Scientist: The target is a bacterial polymerase beta nucleotidyltransferase domain-containing protein: MPARLNSLICRLAELPYVDKIILFGSRARGDAQPRSDIDLAVFAPGATSQQWVQLVDLVQEAPTLLAIDLIWYEEAGEELKTKIRQEGKVLYDRSESGAESRKS

The starting nanobody, numbered sequentially along its chain, is: QVQLQESGGGLVQAGGSLKLSCTASGLTSSIKDMGWFRQIARKKREFVASINLRSGSTNYLDSVKGRFIISRDDAKNTLYLQMNSLKPEDTAVYYCAALWVDRSGGSGIPSVYWGQGTQVTVSS

Co-folded model of the target and the binder:
């Protein structure tokens, strides 16, 4: 299960308009059951609606055993944004991924 | 919460035209964008055209720009794709898609709805 989710996160991270991916909900809080959905918030402020639809199609075609609830952060209402900010665990952040390629 | 029904597909000779229709029903007031995608056998669906329902702004796949025209009739909740100068490489199943956002309770949860698809076949 972690390997299949990690593979999906890597594929989403390859999309240039994806800035950050955050796990939230029961799996982020640590009270998930094995059957629990995976709640993912994607920060994609530069994405067009058609790019978002393509991202959703990619997630729906992924060979996962669990349902993934996918949230476009920038389109979410403030109540949901607050929940994501409070509970979220960062799975991918483009600004941090770029740091790995720096020489120092 | 939204159902989409495509029509207008068929067989046409290269250089010909077809007009696809997509009628939306259900909770259509929450649809943000609508568009057309196509799937060539054994490939992933590719974007073709979209229209933002608030602004009317359109976007097109480069290879169809100038040949395809997306439009809508709000009174009929119907999206159109006028396809002109068709080429054999336009052969695909065409799907209507709607980006729907639930604004109730301040949640803003987005969903994507798809139609069943309509076959377009362009013979040489």

Where does it sit?

Colleague: Its framework and CDR loops cover the target's helix around Ser49, Val53 and Val56, while CDR3 also reaches a strand bearing Ile71 and Trp72, and nearby Glu75 and Gly77. All structures and binding effects here come from computation rather than measurement. Each candidate is compared with the template, the best design so far.

Scientist: In CDR1, Asp33 hydrogen-bonds to the target's Ser49 and rests against it. What about phenylalanine in place of Asp33?

Colleague: The predicted effect is negative, and no reliable pose emerges. The ring cannot replace that hydrogen bond, which probably matters.

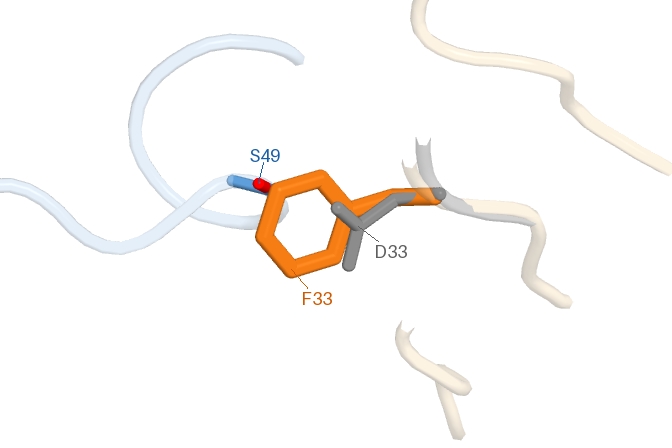
Phenylalanine in place of Asp33 near the target's Ser49, with the old side chain gray, the new orange and target residues blue. Dashes in these pictures mark polar contacts in a single prediction; only those that persist from model to model count as bonds in the text.

Scientist: Ser50 in CDR2 only grazes the target's Gln50. And threonine in place of Ser50?

Colleague: The predicted effect is neutral, so serine stays. Threonine also just brushes Gln50, suggesting a peripheral position. A few contacts change elsewhere, without net benefit.

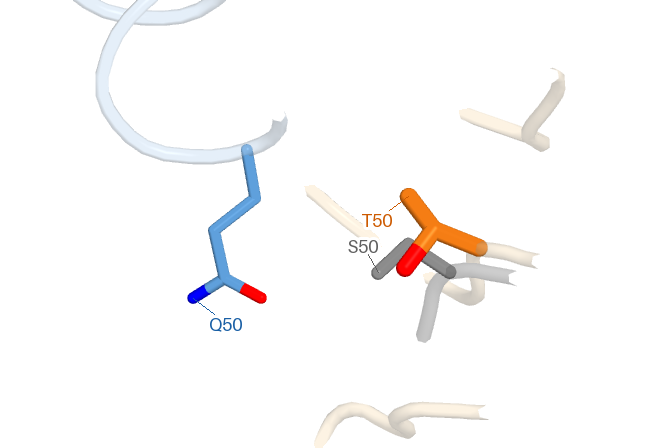
Threonine in place of Ser50, beside the target's Gln50.

Scientist: Pro110 in CDR3 lies against the target's Ile71 and Trp72. How does phenylalanine in place of Pro110 fare?

Colleague: It performs about equally in silico, and proline remains. The ring touches the target's Trp72 and Glu75, apparently exchanging one packing arrangement for a comparable one.

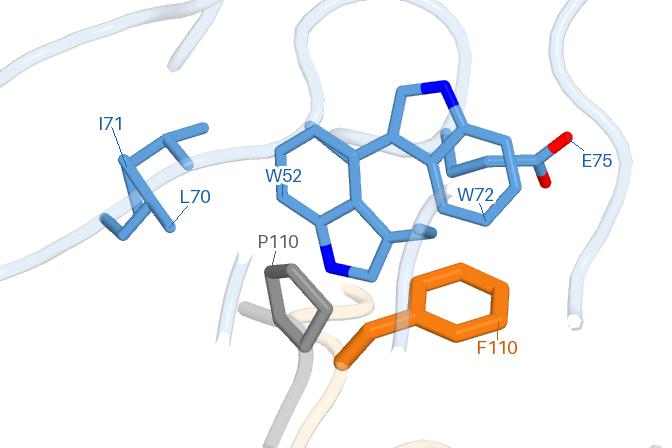
Phenylalanine in place of Pro110, near the target's Ile71, Trp72 and Glu75.

Scientist: CDR1's Lys32 hydrogen-bonds to the target's Ser49 and touches Glu75. What does histidine in place of Lys32 do?

Colleague: That candidate underperforms in silico, with no dependable pose. Shorter and mostly uncharged, histidine may be a poor stand-in beside an acidic residue.

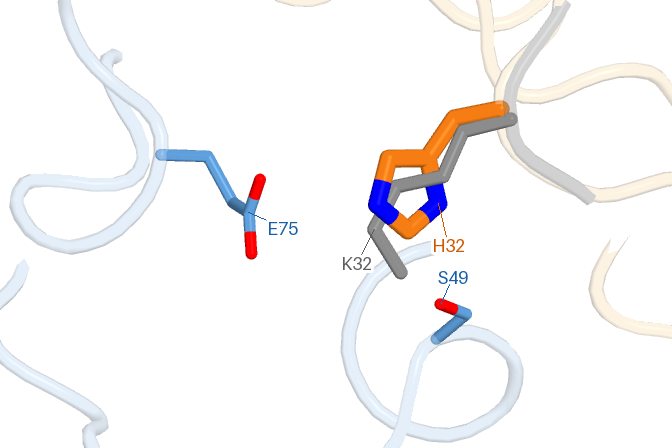
Histidine in place of Lys32, with the target's Ser49 and Glu75.

Scientist: Back at the proline touching the target's Ile71 and Trp72, what about valine in place of Pro110?

Colleague: The predicted effect is positive, and this becomes the template. Valine contacts the target's Trp72 and Glu75, and the nanobody's Lys32 gains a salt bridge to Glu75, though Leu99 leaves Trp72. Phenylalanine touches the same pair, so those contacts alone don't explain the gain. Valine's compact, strand-favoring shape may suit the loop.

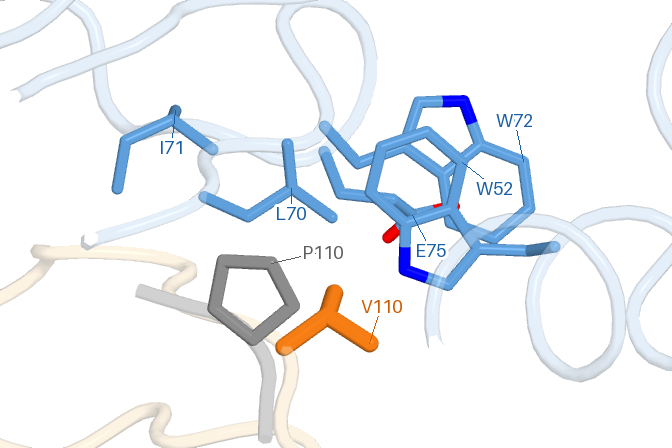
Valine in place of Pro110, near the target's Ile71, Trp72 and Glu75.

Scientist: With Val110 now against the target's Trp72 and Glu75, how about aspartate in place of Val110?

Colleague: It underperforms in silico, and its placement is uncertain. A carboxylate is probably unwelcome between an aromatic ring and another acid.

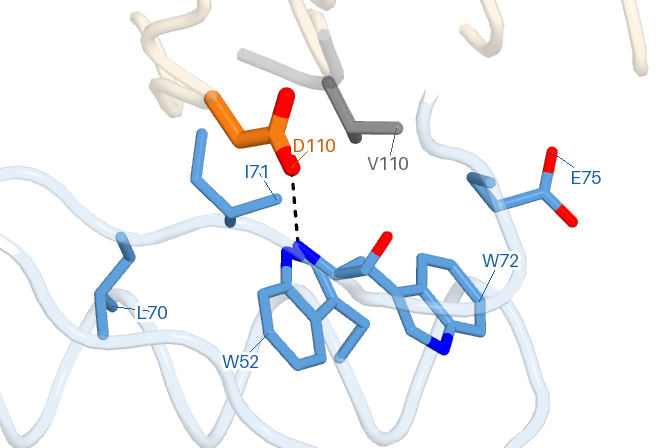
Aspartate in place of Val110, near the target's Trp72 and Glu75.

Scientist: Val112 in CDR3 meets the target's helix at Val53 and Val56. What happens with tyrosine in place of Val112?

Colleague: The predicted effect is strongly negative, leaving no trustworthy pose. Small nonpolar side chains meet here, and a tyrosine ring likely crowds them.

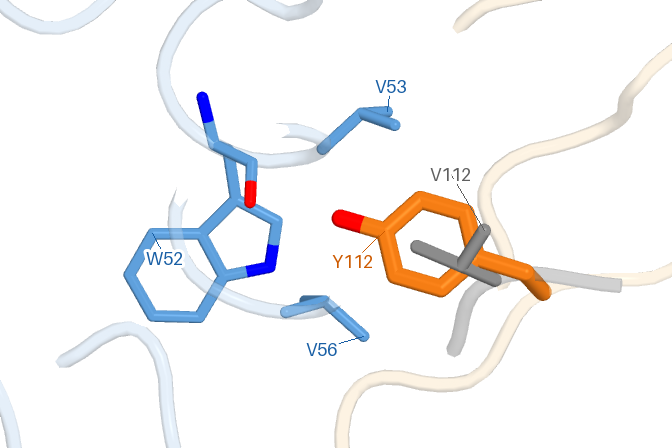
Tyrosine in place of Val112, facing the target's Val53 and Val56.

Scientist: Leu99, also in CDR3, touches the target's Ser49 and Trp52. And glutamate in place of Leu99?

Colleague: It underperforms badly in silico, without a convincing pose. Burying a charge against this largely nonpolar patch is presumably costly.

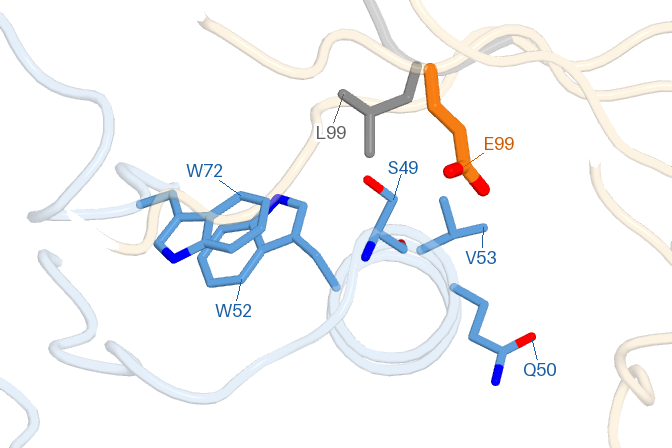
Glutamate in place of Leu99, near the target's Ser49, Trp52 and Trp72.

Scientist: Ser107 in CDR3 forms a backbone hydrogen bond with the target's Gly77. What of phenylalanine in place of Ser107?

Colleague: Here the predicted effect is negative. The bond survives and the ring adds packing on the target's Glu79 and Leu80, so the contacts don't explain the decline. More contact need not mean a better design.

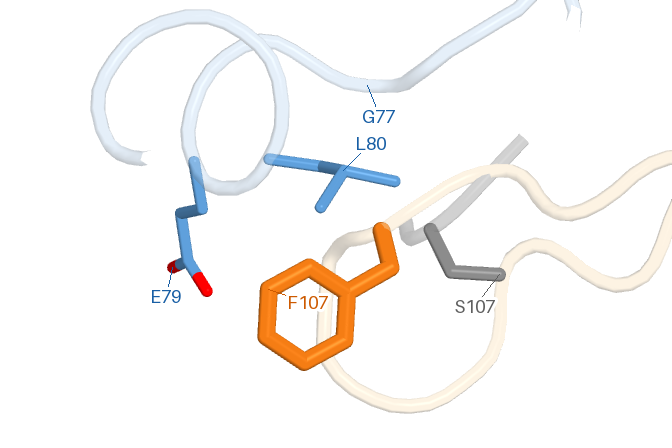
Phenylalanine in place of Ser107, with the target's Gly77, Glu79 and Leu80.

Scientist: Returning to the leucine on the target's Ser49 and Trp52, how does isoleucine in place of Leu99 compare?

Colleague: It underperforms in silico. Isoleucine keeps Ser49 but loses Trp52. The nanobody's Val112 also loses the target's Val56, and framework Arg45 its salt bridge to Asp57. Branching nearer the backbone seems to spoil the fit, despite equal size.

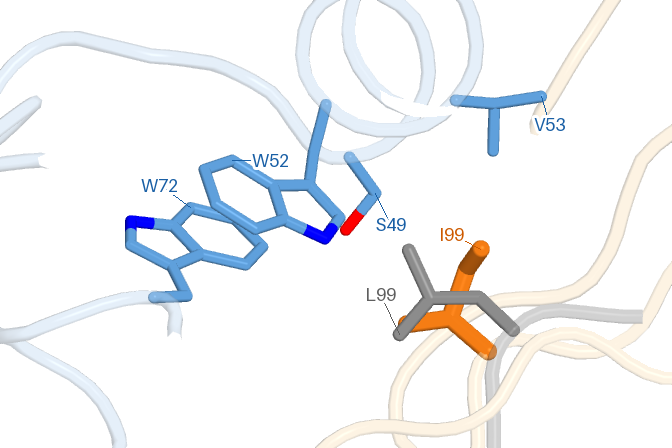
Isoleucine in place of Leu99, near the target's Ser49 and Trp52.

Scientist: And aspartate in place of Ser107, whose backbone bonds to the target's Gly77?

Colleague: The predicted effect is negligible, and serine is retained. The backbone bond persists, while the new charge lies near the target's acidic Glu79. The nanobody's Arg103 regains a hydrogen bond to the backbone of Glu75, perhaps offsetting any repulsion.

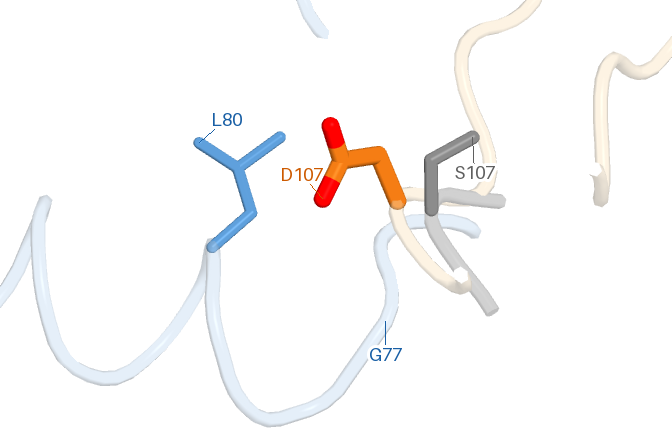
Aspartate in place of Ser107, with the target's Gly77 and Leu80.

Scientist: What about tyrosine in place of Leu99, at that contact with the target's Ser49 and Trp52?

Colleague: The predicted effect is negative, and no clear pose results. A rigid ring may not fit the space leucine fills.

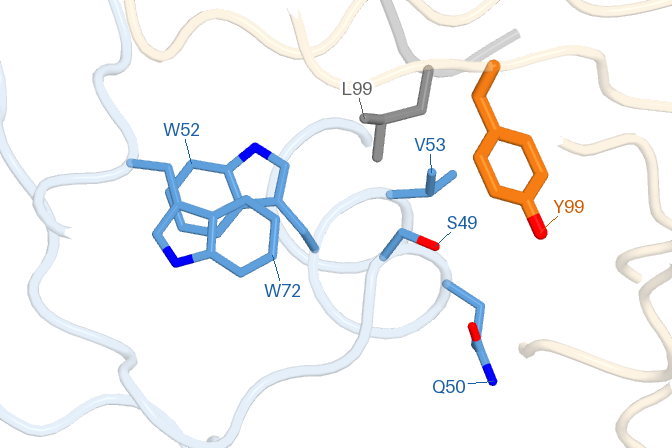
Tyrosine in place of Leu99, near the target's Ser49, Trp52 and Trp72.

Scientist: And phenylalanine in place of Leu99, facing the same target residues?

Colleague: It underperforms by a wide margin in silico, again without a reliable pose. Together, the substitutions at 99 suggest that the site needs leucine's shape as well as its hydrophobicity.

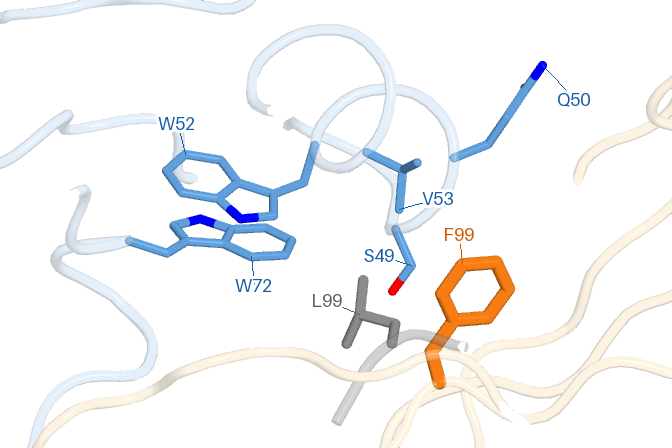
Phenylalanine in place of Leu99, near the target's Ser49, Trp52 and Trp72.

Scientist: Gly108 in CDR3 skims the target's Glu75, Ala76 and Gly77. What does alanine in place of Gly108 do?

Colleague: It outperforms the template in silico and replaces it. Alanine packs against the target's Trp72, Glu75 and Ala76, and forms a backbone hydrogen bond with Trp72. The nanobody's Lys32, Leu99 and Val101 also gain contact with that tryptophan, although Ser107 loses its bond to Gly77 and Arg45 its bridge to Asp57. The methyl group plausibly fills a small gap and steadies the loop.

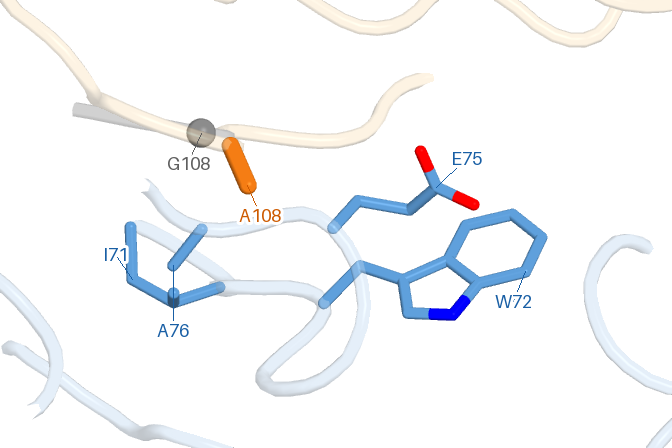
Alanine in place of Gly108, with the target's Trp72, Glu75 and Ala76.

Scientist: Next along CDR3, Ser111 has only a glancing contact with the target's Val56. How about arginine in place of Ser111?

Colleague: The predicted effect is strongly positive, so arginine joins Val110 and Ala108 in the template. It forms a salt bridge with the target's Asp69, and framework Trp114 gains packing on Asp57, while Lys32 loses its bridge to Glu75. The long, positive side chain probably helps fasten CDR3 to the target's strand.

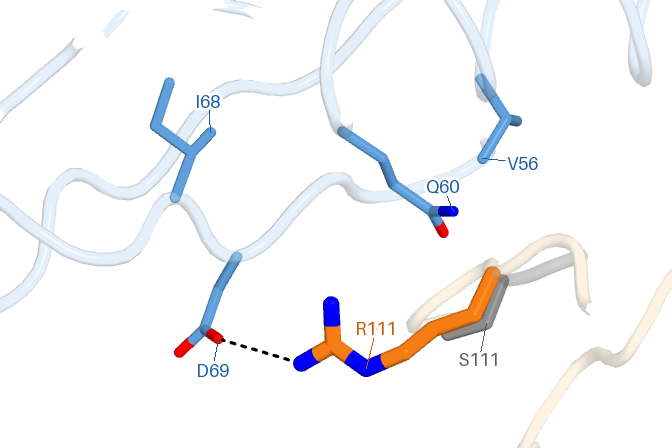
Arginine in place of Ser111, with the target's Val56 and Asp69.

Scientist: Ala108 has its backbone bond to the target's Trp72 and touches Trp72, Glu75 and Ala76. What about methionine in place of Ala108?

Colleague: That candidate underperforms severely in silico. Methionine still touches Glu75 and Ala76 but loses both interactions with Trp72, and the nanobody's Gly106 loses a backbone bond to the target's Gly77. There seems to be room for a methyl group, but not a long chain.

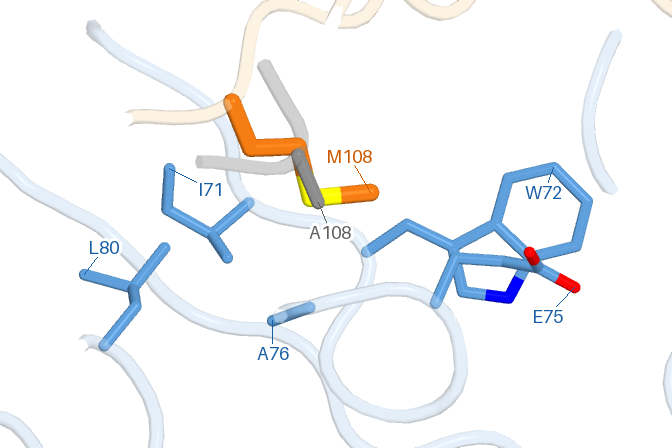
Methionine in place of Ala108, near the target's Trp72, Glu75 and Ala76.

Scientist: Ile109 in CDR3 rests on the target's Ile71. And asparagine in place of Ile109?

Colleague: The predicted effect is sharply negative. Asparagine makes no lasting target contact, and the nanobody's Lys32 and Leu99 lose Trp72, with Leu99 also leaving Trp52. The pairing of two isoleucines likely holds the surrounding interface in position.

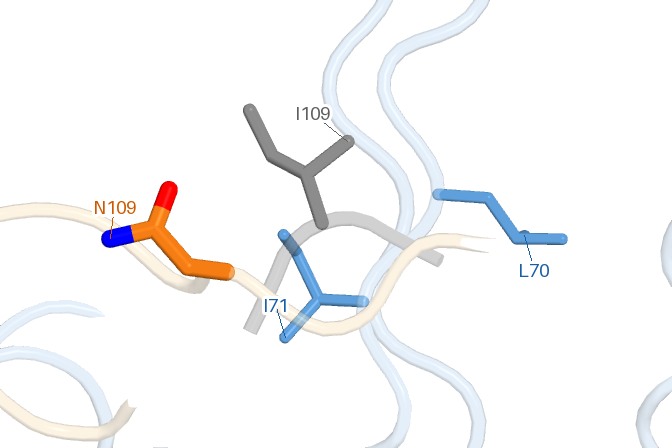
Asparagine in place of Ile109, beside the target's Leu70 and Ile71.

Scientist: In the current template, Val110 contacts the target's Trp52, Val56, Leu70 and Trp72, with a backbone hydrogen bond to Leu70. What about isoleucine in place of Val110?

Colleague: It underperforms markedly in silico. The pose shifts, leaving isoleucine on only Trp72 and Glu75, without the backbone bond. The nanobody's Leu99 loses both target tryptophans, while residues 107 to 109 gain contacts around the target's Gly77 and Leu80. Phenylalanine is tolerated in the starting design, but in this more enclosed arrangement even one extra carbon may be too much.

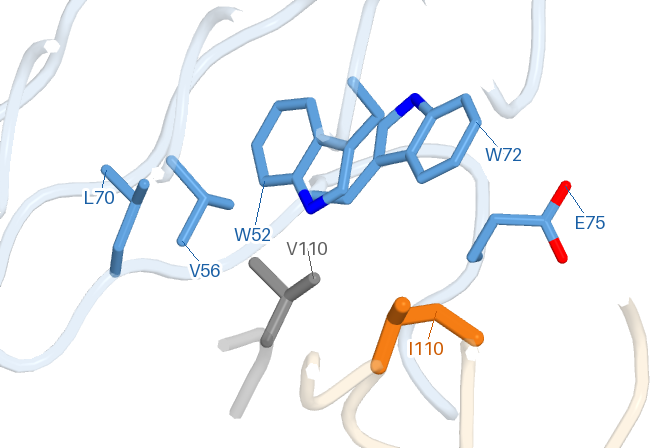
Isoleucine in place of Val110, with the target's Trp52, Val56, Leu70 and Trp72.

Scientist: Which design is best overall?

Colleague: The one carrying Ala108, Val110 and Arg111, which far outperforms the start in silico and has a confidently predicted interface: QVQLQESGGGLVQAGGSLKLSCTASGLTSSIKDMGWFRQIARKKREFVASINLRSGSTNYLDSVKGRFIISRDDAKNTLYLQMNSLKPEDTAVYYCAALWVDRSGGSAIVRVYWGQGTQVTVSS

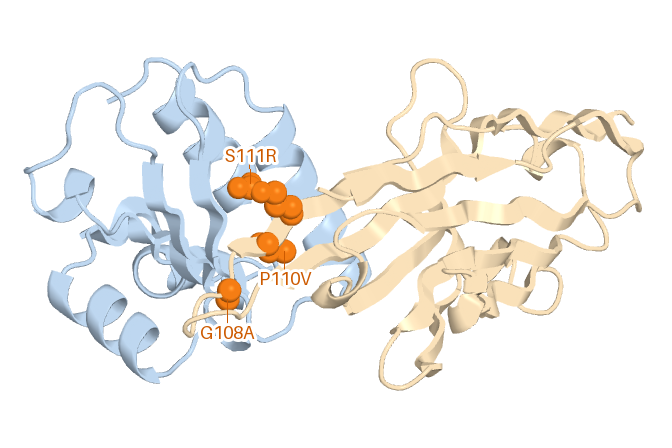
The final complex, with the target pale blue, the nanobody pale orange and side chains that differ from the start as orange spheres.

Scientist: So what does this target want from a binder?

Colleague: The predictions favor a closely fitted CDR3 that forms backbone hydrogen bonds with the target's Leu70 and Trp72. That means alanine at 108, hydrophobic isoleucine at 109 against Ile71, compact valine at 110, and arginine at 111 to pair with Asp69. They also favor leucine at 99 against the target's two tryptophans, and small nonpolar valine at 112 against Val53 and Val56. In CDR1, they support keeping Lys32 and the hydrogen-bonding Asp33, though each is compared with only one alternative.

They disfavor rings at the nanobody's 32, 33, 99, 107 and 112, acids at 99 and 110, polar asparagine at 109, and added bulk at 108 or the enclosed 110. At 99 and 110, even a conservative change to isoleucine is predicted to be costly.